Residue replacements in a minibinder against bacterial glutaredoxin

Target, bacterial glutaredoxin: MNPTHEKIENMLNQHSVVLFMKGTPQAPQCGFSARATAILQDLGVEFHTVNVLEDQEIREGIKAYGNWPTIPQLYVKKQLVGGSDIMMEMYQTGELKDLFKA

Starting binder: MSEQQEILAILREISQLLRKPELSSEDRERITRLLAAAKRLHASLKASATTEGQRQFVEMIERRIEFLVKKFQ

The predicted pose of the binder on its target:
Amino acid sequence: MNPTHEKIENMLNQHSVVLFMKGTPQAPQCGFSARATAILQDLGVEFHTVNVLEDQEIREGIKAYGNWPTIPQLYVKKQLVGGSDIMMEMYQTGELKDLFKA
Amino acid sequence: MSEQQEILAILREISQLLRKPELSSEDRERITRLLAAAKRLHASLKASATTEGQRQFVEMIERRIEFLVKKFQ
Repeated sequence: MNPTHEKIENMLNQHSVVLFMKGTPQAPQCGFSARATAILQDLGVEFHTVNVLEDQEIREGIKAYGNWPTIPQLYVKKQLVGGSDIMMEMYQTGELKDLFKA
Repeated sequence: MSEQQEILAILREISQLLRKPELSSEDRERITRLLAAAKRLHASLKASATTEGQRQFVEMIERRIEFLVKKFQ
């Protein structure tokens, strides 16, 4: 396991809900990250954020780690959930709310 | 289009159809066909998964298929 993947694993071990995003929840730096943040805030979930604009190794590493080409990426209990489009689809169908109840 | 991109497009279409307030018989037939295709692609992806990232993707897809099957039934 390379050092970047190990760093990602450590973050995922320490927090049950992690959103890799561009910017912060208070100042998202792209519309996809803003939408992902708004969805989680609407559901009332506590989540840890990682601003990939502050760490290029994490920005590129998370794409390989989850085999997912874009930012944002949501992880729940160490498992990839998806990016902004998947989160919106799951939010609209109730799937995302159900995931957090488990 | 890769199998990963194909299965994501299939799941998106199923999700969009299931958001309709009512499903026609044609809608139900299409969802049935799309679910069958998604299950075949998932099995193929699962059989070839060898990296952590590939396993993460396969598990995400599995959870989504299970949810969509329940919502459709």

All structures and binding effects here were computed, not measured.

The first mutant combined R19T and Q56Y. In the starting binder, the initial reference, Arg19 packed against and hydrogen-bonded to target Gln92, and Gln56 bonded to the backbone of target Lys78 and Leu80. Given these replacements, the binder was predicted to bind worse. No reliable pose emerged, and neither could be blamed individually.

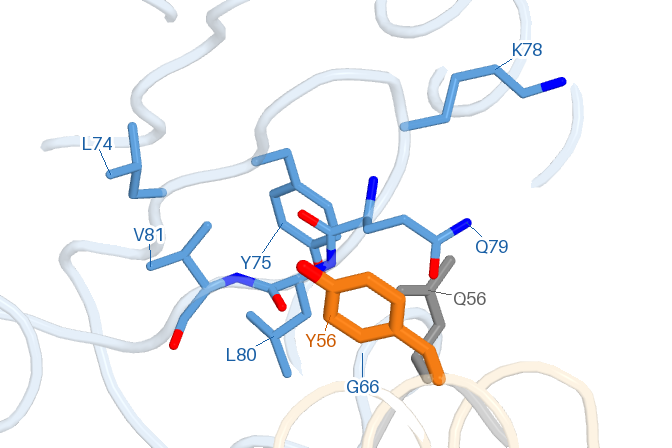
Q56Y overlaid on the earlier pose near target Lys78 and Leu80, with the old side chain gray, the new orange and target residues blue. Only one of the repeated predictions is pictured each time, with dashes for its possible hydrogen bonds; the text goes by what most predictions agree on, which may be fewer bonds.

L8V and R19E changed a leucine resting on target Trp68 and the arginine at target Gln92. The mutant's engagement with the target likely faded. Its placement was uncertain; valine may have fallen short of the ring, or glutamate may have been repelled by this acidic surface.

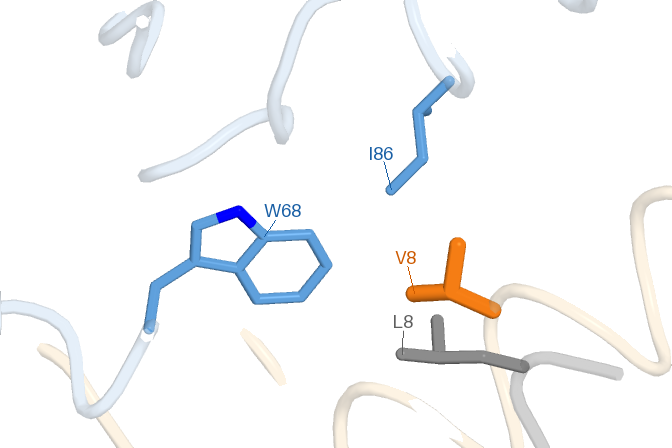
L8V near target Trp68 and Ile86.

E52W replaced a glutamate that grazed target Tyr65, and K71S a lysine lying against target Thr93. As a result, predicted affinity held, and the reference stayed. Trp52 packed on target His5 and Tyr65, but Ser71 made no stable contact and binder Gln56 lost its bond to target Leu80. Gains and losses possibly cancelled.

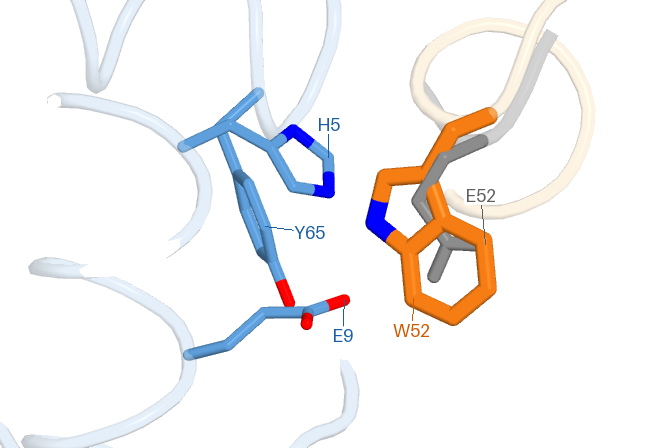
E52W with target His5, Glu9 and Tyr65.

S15Q and E59L altered residues that only brushed the target, Ser15 at Glu89 and Thr93, and Glu59 at Gln79. In short, binding was likely worse. The complex could not be modelled confidently, and such faint original contacts did not explain why.

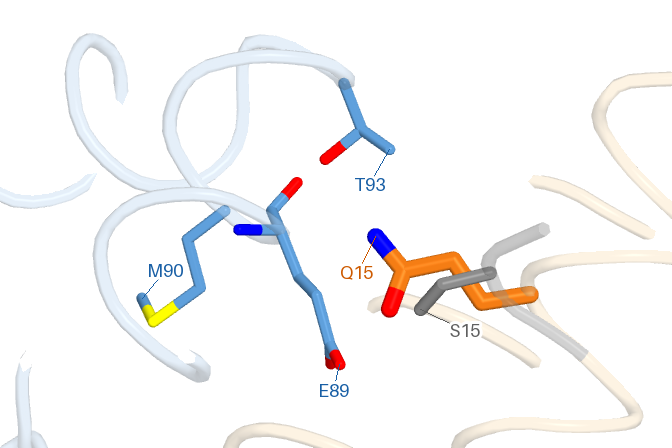
S15Q near target Glu89, Met90 and Thr93.

R64N removed an arginine that packed on target Ile86 and formed salt bridges with target Glu89 and Glu95. Computed against the reference, the outcome was negative for binding. No dependable pose appeared; short, neutral asparagine presumably could not span the acids.

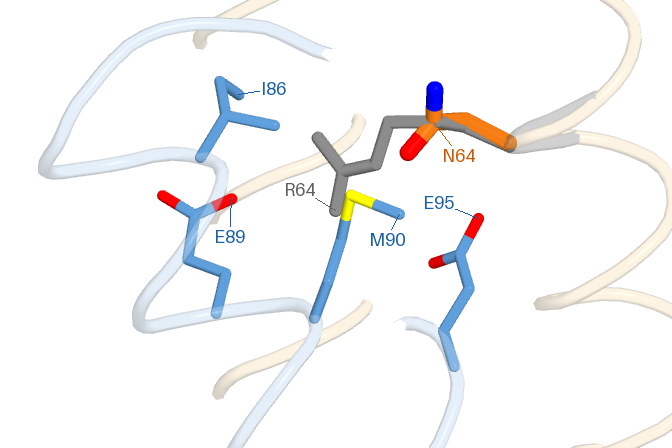
R64N overlaid on the earlier pose near target Glu89 and Glu95.

R64L replaced the same arginine, while Q4R changed a glutamine hydrogen-bonded to target Asn67. With both, the binder was expected to bind worse. Its position was unresolved. Leucine cannot pair with carboxylates, a plausible cause, though it was not tested alone.

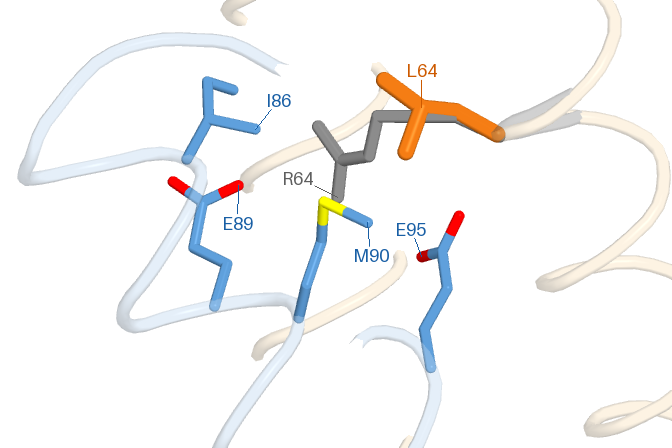
R64L overlaid on the earlier pose near target Ile86, Glu89 and Glu95.

S15E and R64Y changed the serine skimming target Glu89 and the arginine paired with it. Engagement likely weakened. There was no trustworthy pose, perhaps because the pair added negative charge and removed positive charge beside the target's glutamates.

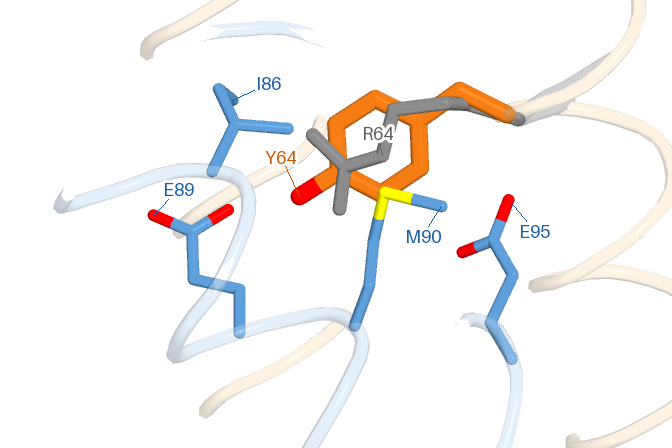
R64Y overlaid on the earlier pose near target Glu89 and Glu95.

F67Y added a hydroxyl to a third-helix ring that lay on target Thr93, Gly94 and Glu95. Predicted affinity increased, and this mutant became the reference. Tyr67 packed on target Glu95 and Asp98 and hydrogen-bonded to Asp98, while binder Arg12 gained a salt bridge to target Asp85. The hydroxyl probably suited this polar patch, adding a bond while preserving aromatic packing.

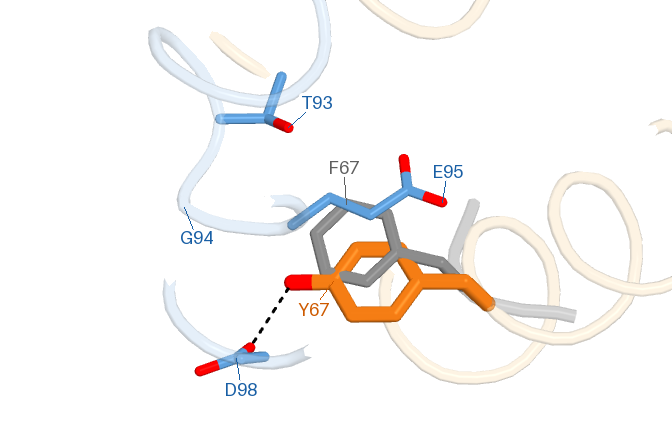
F67Y with target Thr93, Gly94, Glu95 and Asp98.

F57L and R64K replaced a phenylalanine against target Trp68 and the arginine between the target's glutamates. The short version was likely much worse binding. No pose was convincing. Both replacements were conservative, so an aromatic ring, arginine's broad charged tip, or both may have mattered.

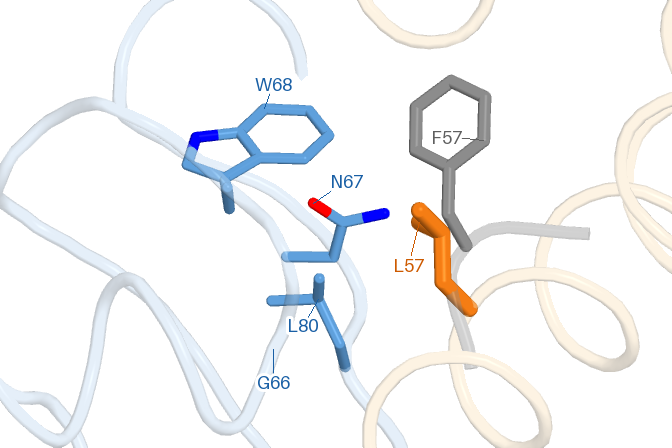
F57L near target Trp68 and Leu80.

M60H changed a methionine nestled against target Trp68, Leu80 and Val81. The computed outcome against the reference was strongly negative for binding. The binder could not be placed reliably; a rigid, polar imidazole probably suited this hydrophobic patch poorly.

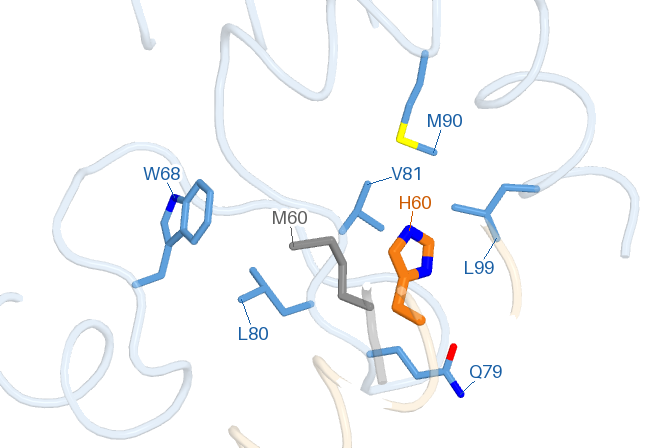
M60H near target Trp68, Leu80 and Val81.

G53D put a side chain on a glycine lightly touching target Ala64 through Asn67, and Y67R replaced the tyrosine bonded to target Asp98. So altered, the binder was predicted to bind far worse. No clear pose resulted, and crowding at the glycine could not be separated from loss of the ring.

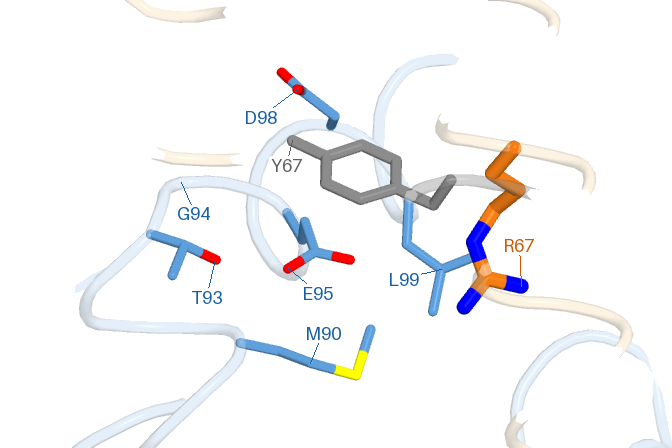
Y67R near target Glu95 and Asp98.

Q4R and Q5D replaced neighboring first-helix glutamines, Gln4 bonded to target Asn67 and Gln5 without a lasting contact. Engagement likely intensified, and the pair joined Tyr67 in the reference. Arg4 bonded to the backbone of target Asn67 and packed on Trp68, Asp5 stayed uninvolved, and binder Arg12 lost its bridge to target Asp85. Arginine's reach may have helped, although neither replacement was isolated. The result also pointed to R64L as the liability in the earlier Q4R mutant.

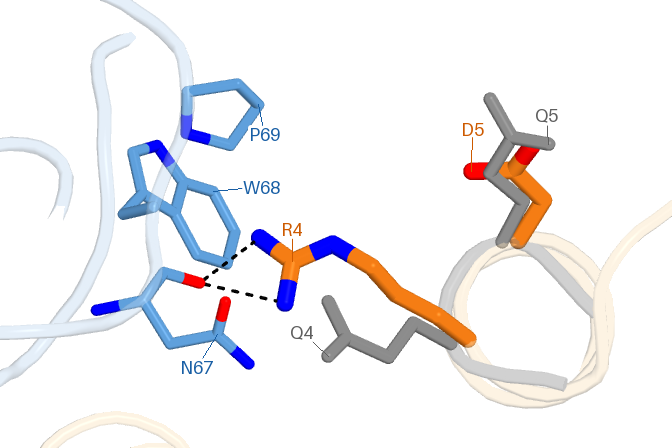
Q4R and Q5D with target Asn67, Trp68 and Pro69.

R64Q neutralized the arginine bridging target Glu89 and Glu95. As a result, predicted affinity decreased sharply. The binder took a different pose, with Gln64 merely grazing target Gly66, Asn67, Gln79 and Leu80. The salt bridges had apparently helped set the orientation.

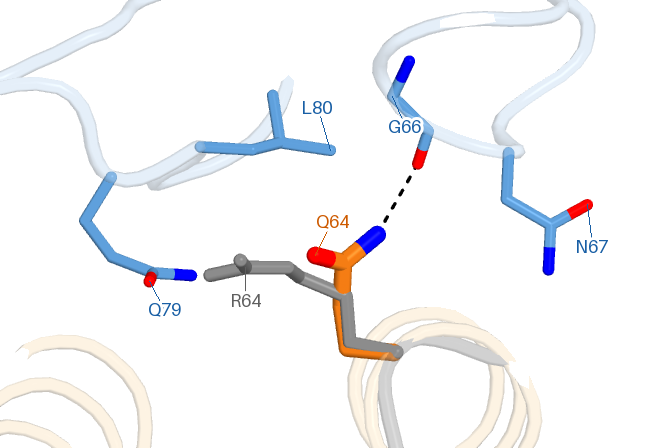
R64Q near target Gly66, Asn67, Gln79 and Leu80, with the old binder overlaid on the new pose.

E66S changed a residue with no stable target contact, and Y67R again removed the ring on target Glu95 and Asp98. In brief, binding was likely far worse. Ser66 stayed uninvolved, and Arg67 formed a salt bridge with target Glu95. Binder Leu68 and Lys71 gained packing on target Glu95 and Thr93, respectively, but binder Arg19 left Thr93 and Gln56 lost its bond to target Leu80. Charge pairing seemingly could not substitute for tyrosine, though E66S may have contributed.

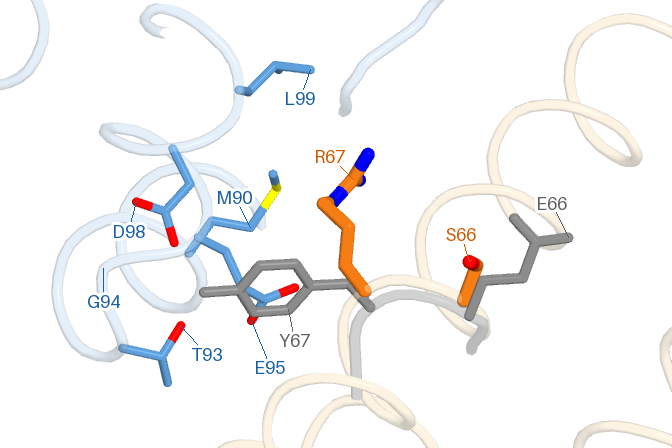
Y67R and E66S with target Thr93, Glu95 and Asp98.

G53D alone replaced the glycine close to target Ala64 through Asn67. Against the reference, the computed outcome was heavily negative for binding. No credible pose remained, suggesting too little room for a charged side chain so near the target's backbone.

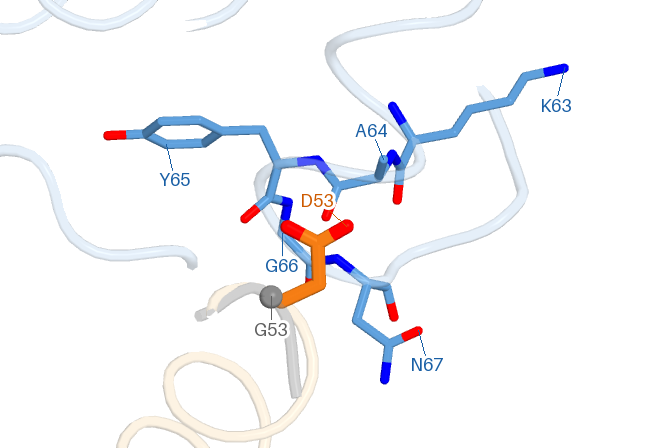
G53D overlaid on the earlier pose near target Ala64, Tyr65, Gly66 and Asn67.

R19I and K71Y replaced an arginine bonded to target Gln92 and packed on Gln92 and Thr93, and a lysine now bonded to the target Thr93 backbone. With these, the binder was expected to bind much worse. Its placement was doubtful; long, flexible hydrogen-bond donors may have suited this helix end better.

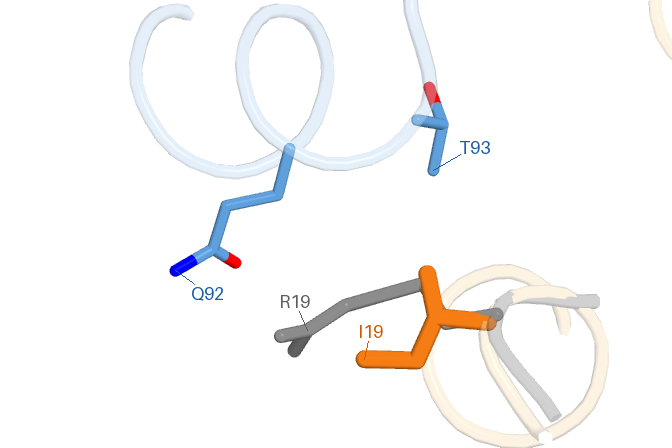
R19I overlaid on the earlier pose near target Gln92 and Thr93.

R12S shortened an arginine that packed on target Glu89 and formed a salt bridge with it. Engagement likely faded. Ser12 hydrogen-bonded to that glutamate, which evidently did not make up for the lost charge and packing.

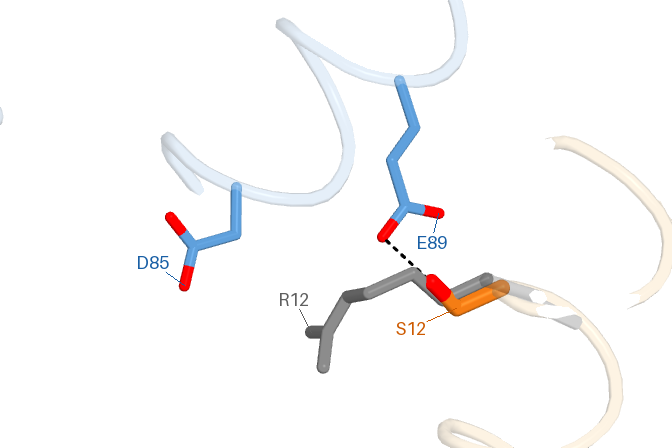
R12S with target Asp85 and Glu89.

Q56R replaced the glutamine bonded to the backbone of target Leu80. Predicted affinity increased greatly, making this the reference. Arg56 formed a salt bridge with target Glu9, packed on Tyr65, and hydrogen-bonded to that tyrosine's side chain and backbone. Its length and charge probably let it use a patch the glutamine had missed.

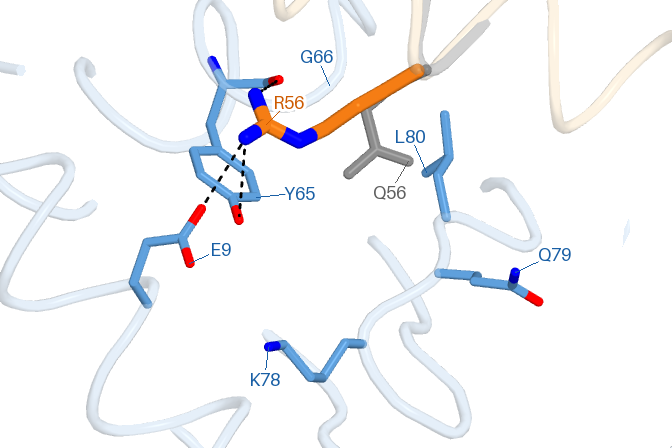
Q56R with target Glu9, Tyr65 and Leu80.

R4V and R63H replaced the arginine at target Asn67 and Trp68, and another that packed on target Gln79 and bonded to the Leu80 backbone. The short version was likely far worse binding. Val4 lost steady contact, and His63 kept only the packing. Binder Glu59 gained contact with target Gln79, but Arg56 lost its side-chain bond to target Tyr65 and Arg64 its packing on target Met90. Both new residues were probably too short to reach the backbone.

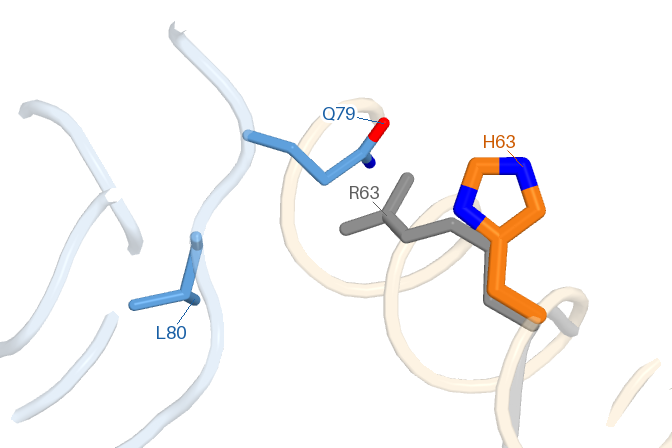
R63H with target Gln79 and Leu80.

The best design carried Q4R, Q5D, Q56R and F67Y. It had a confidently modelled interface and was predicted to bind far better than the start.

Final binder: MSERDEILAILREISQLLRKPELSSEDRERITRLLAAAKRLHASLKASATTEGQRRFVEMIERRIEYLVKKFQ

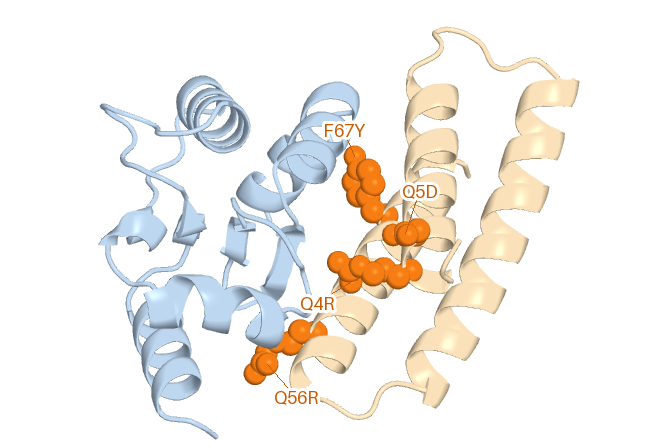
The final complex, target pale blue and binder pale orange, with side chains differing from the start as orange spheres.

The predictions favored a hydrophobic center ringed by long polar side chains. Binder Leu8, Phe57 and Met60 covered target Trp68, with the flexible methionine also reaching Leu80 and Val81. Arginines suited the target's acids: binder position 56 at Glu9 beside Tyr65, 12 at Glu89, and 64 between Glu89 and Glu95. Tyrosine was preferred at binder position 67, offering both a ring and a hydrogen bond to target Asp98. Arginines at 4 and 63 reached the target's backbone and Arg19 lay on target Gln92 and Thr93, though these were changed only in pairs.

The predictions argued against histidine at binder position 60, aspartate in place of Gly53, shortening Arg12, and giving up Arg64, where every replacement tried, even lysine, appeared in a poorer mutant. Arginine was not favored everywhere, since both mutants carrying it at position 67 fared much worse.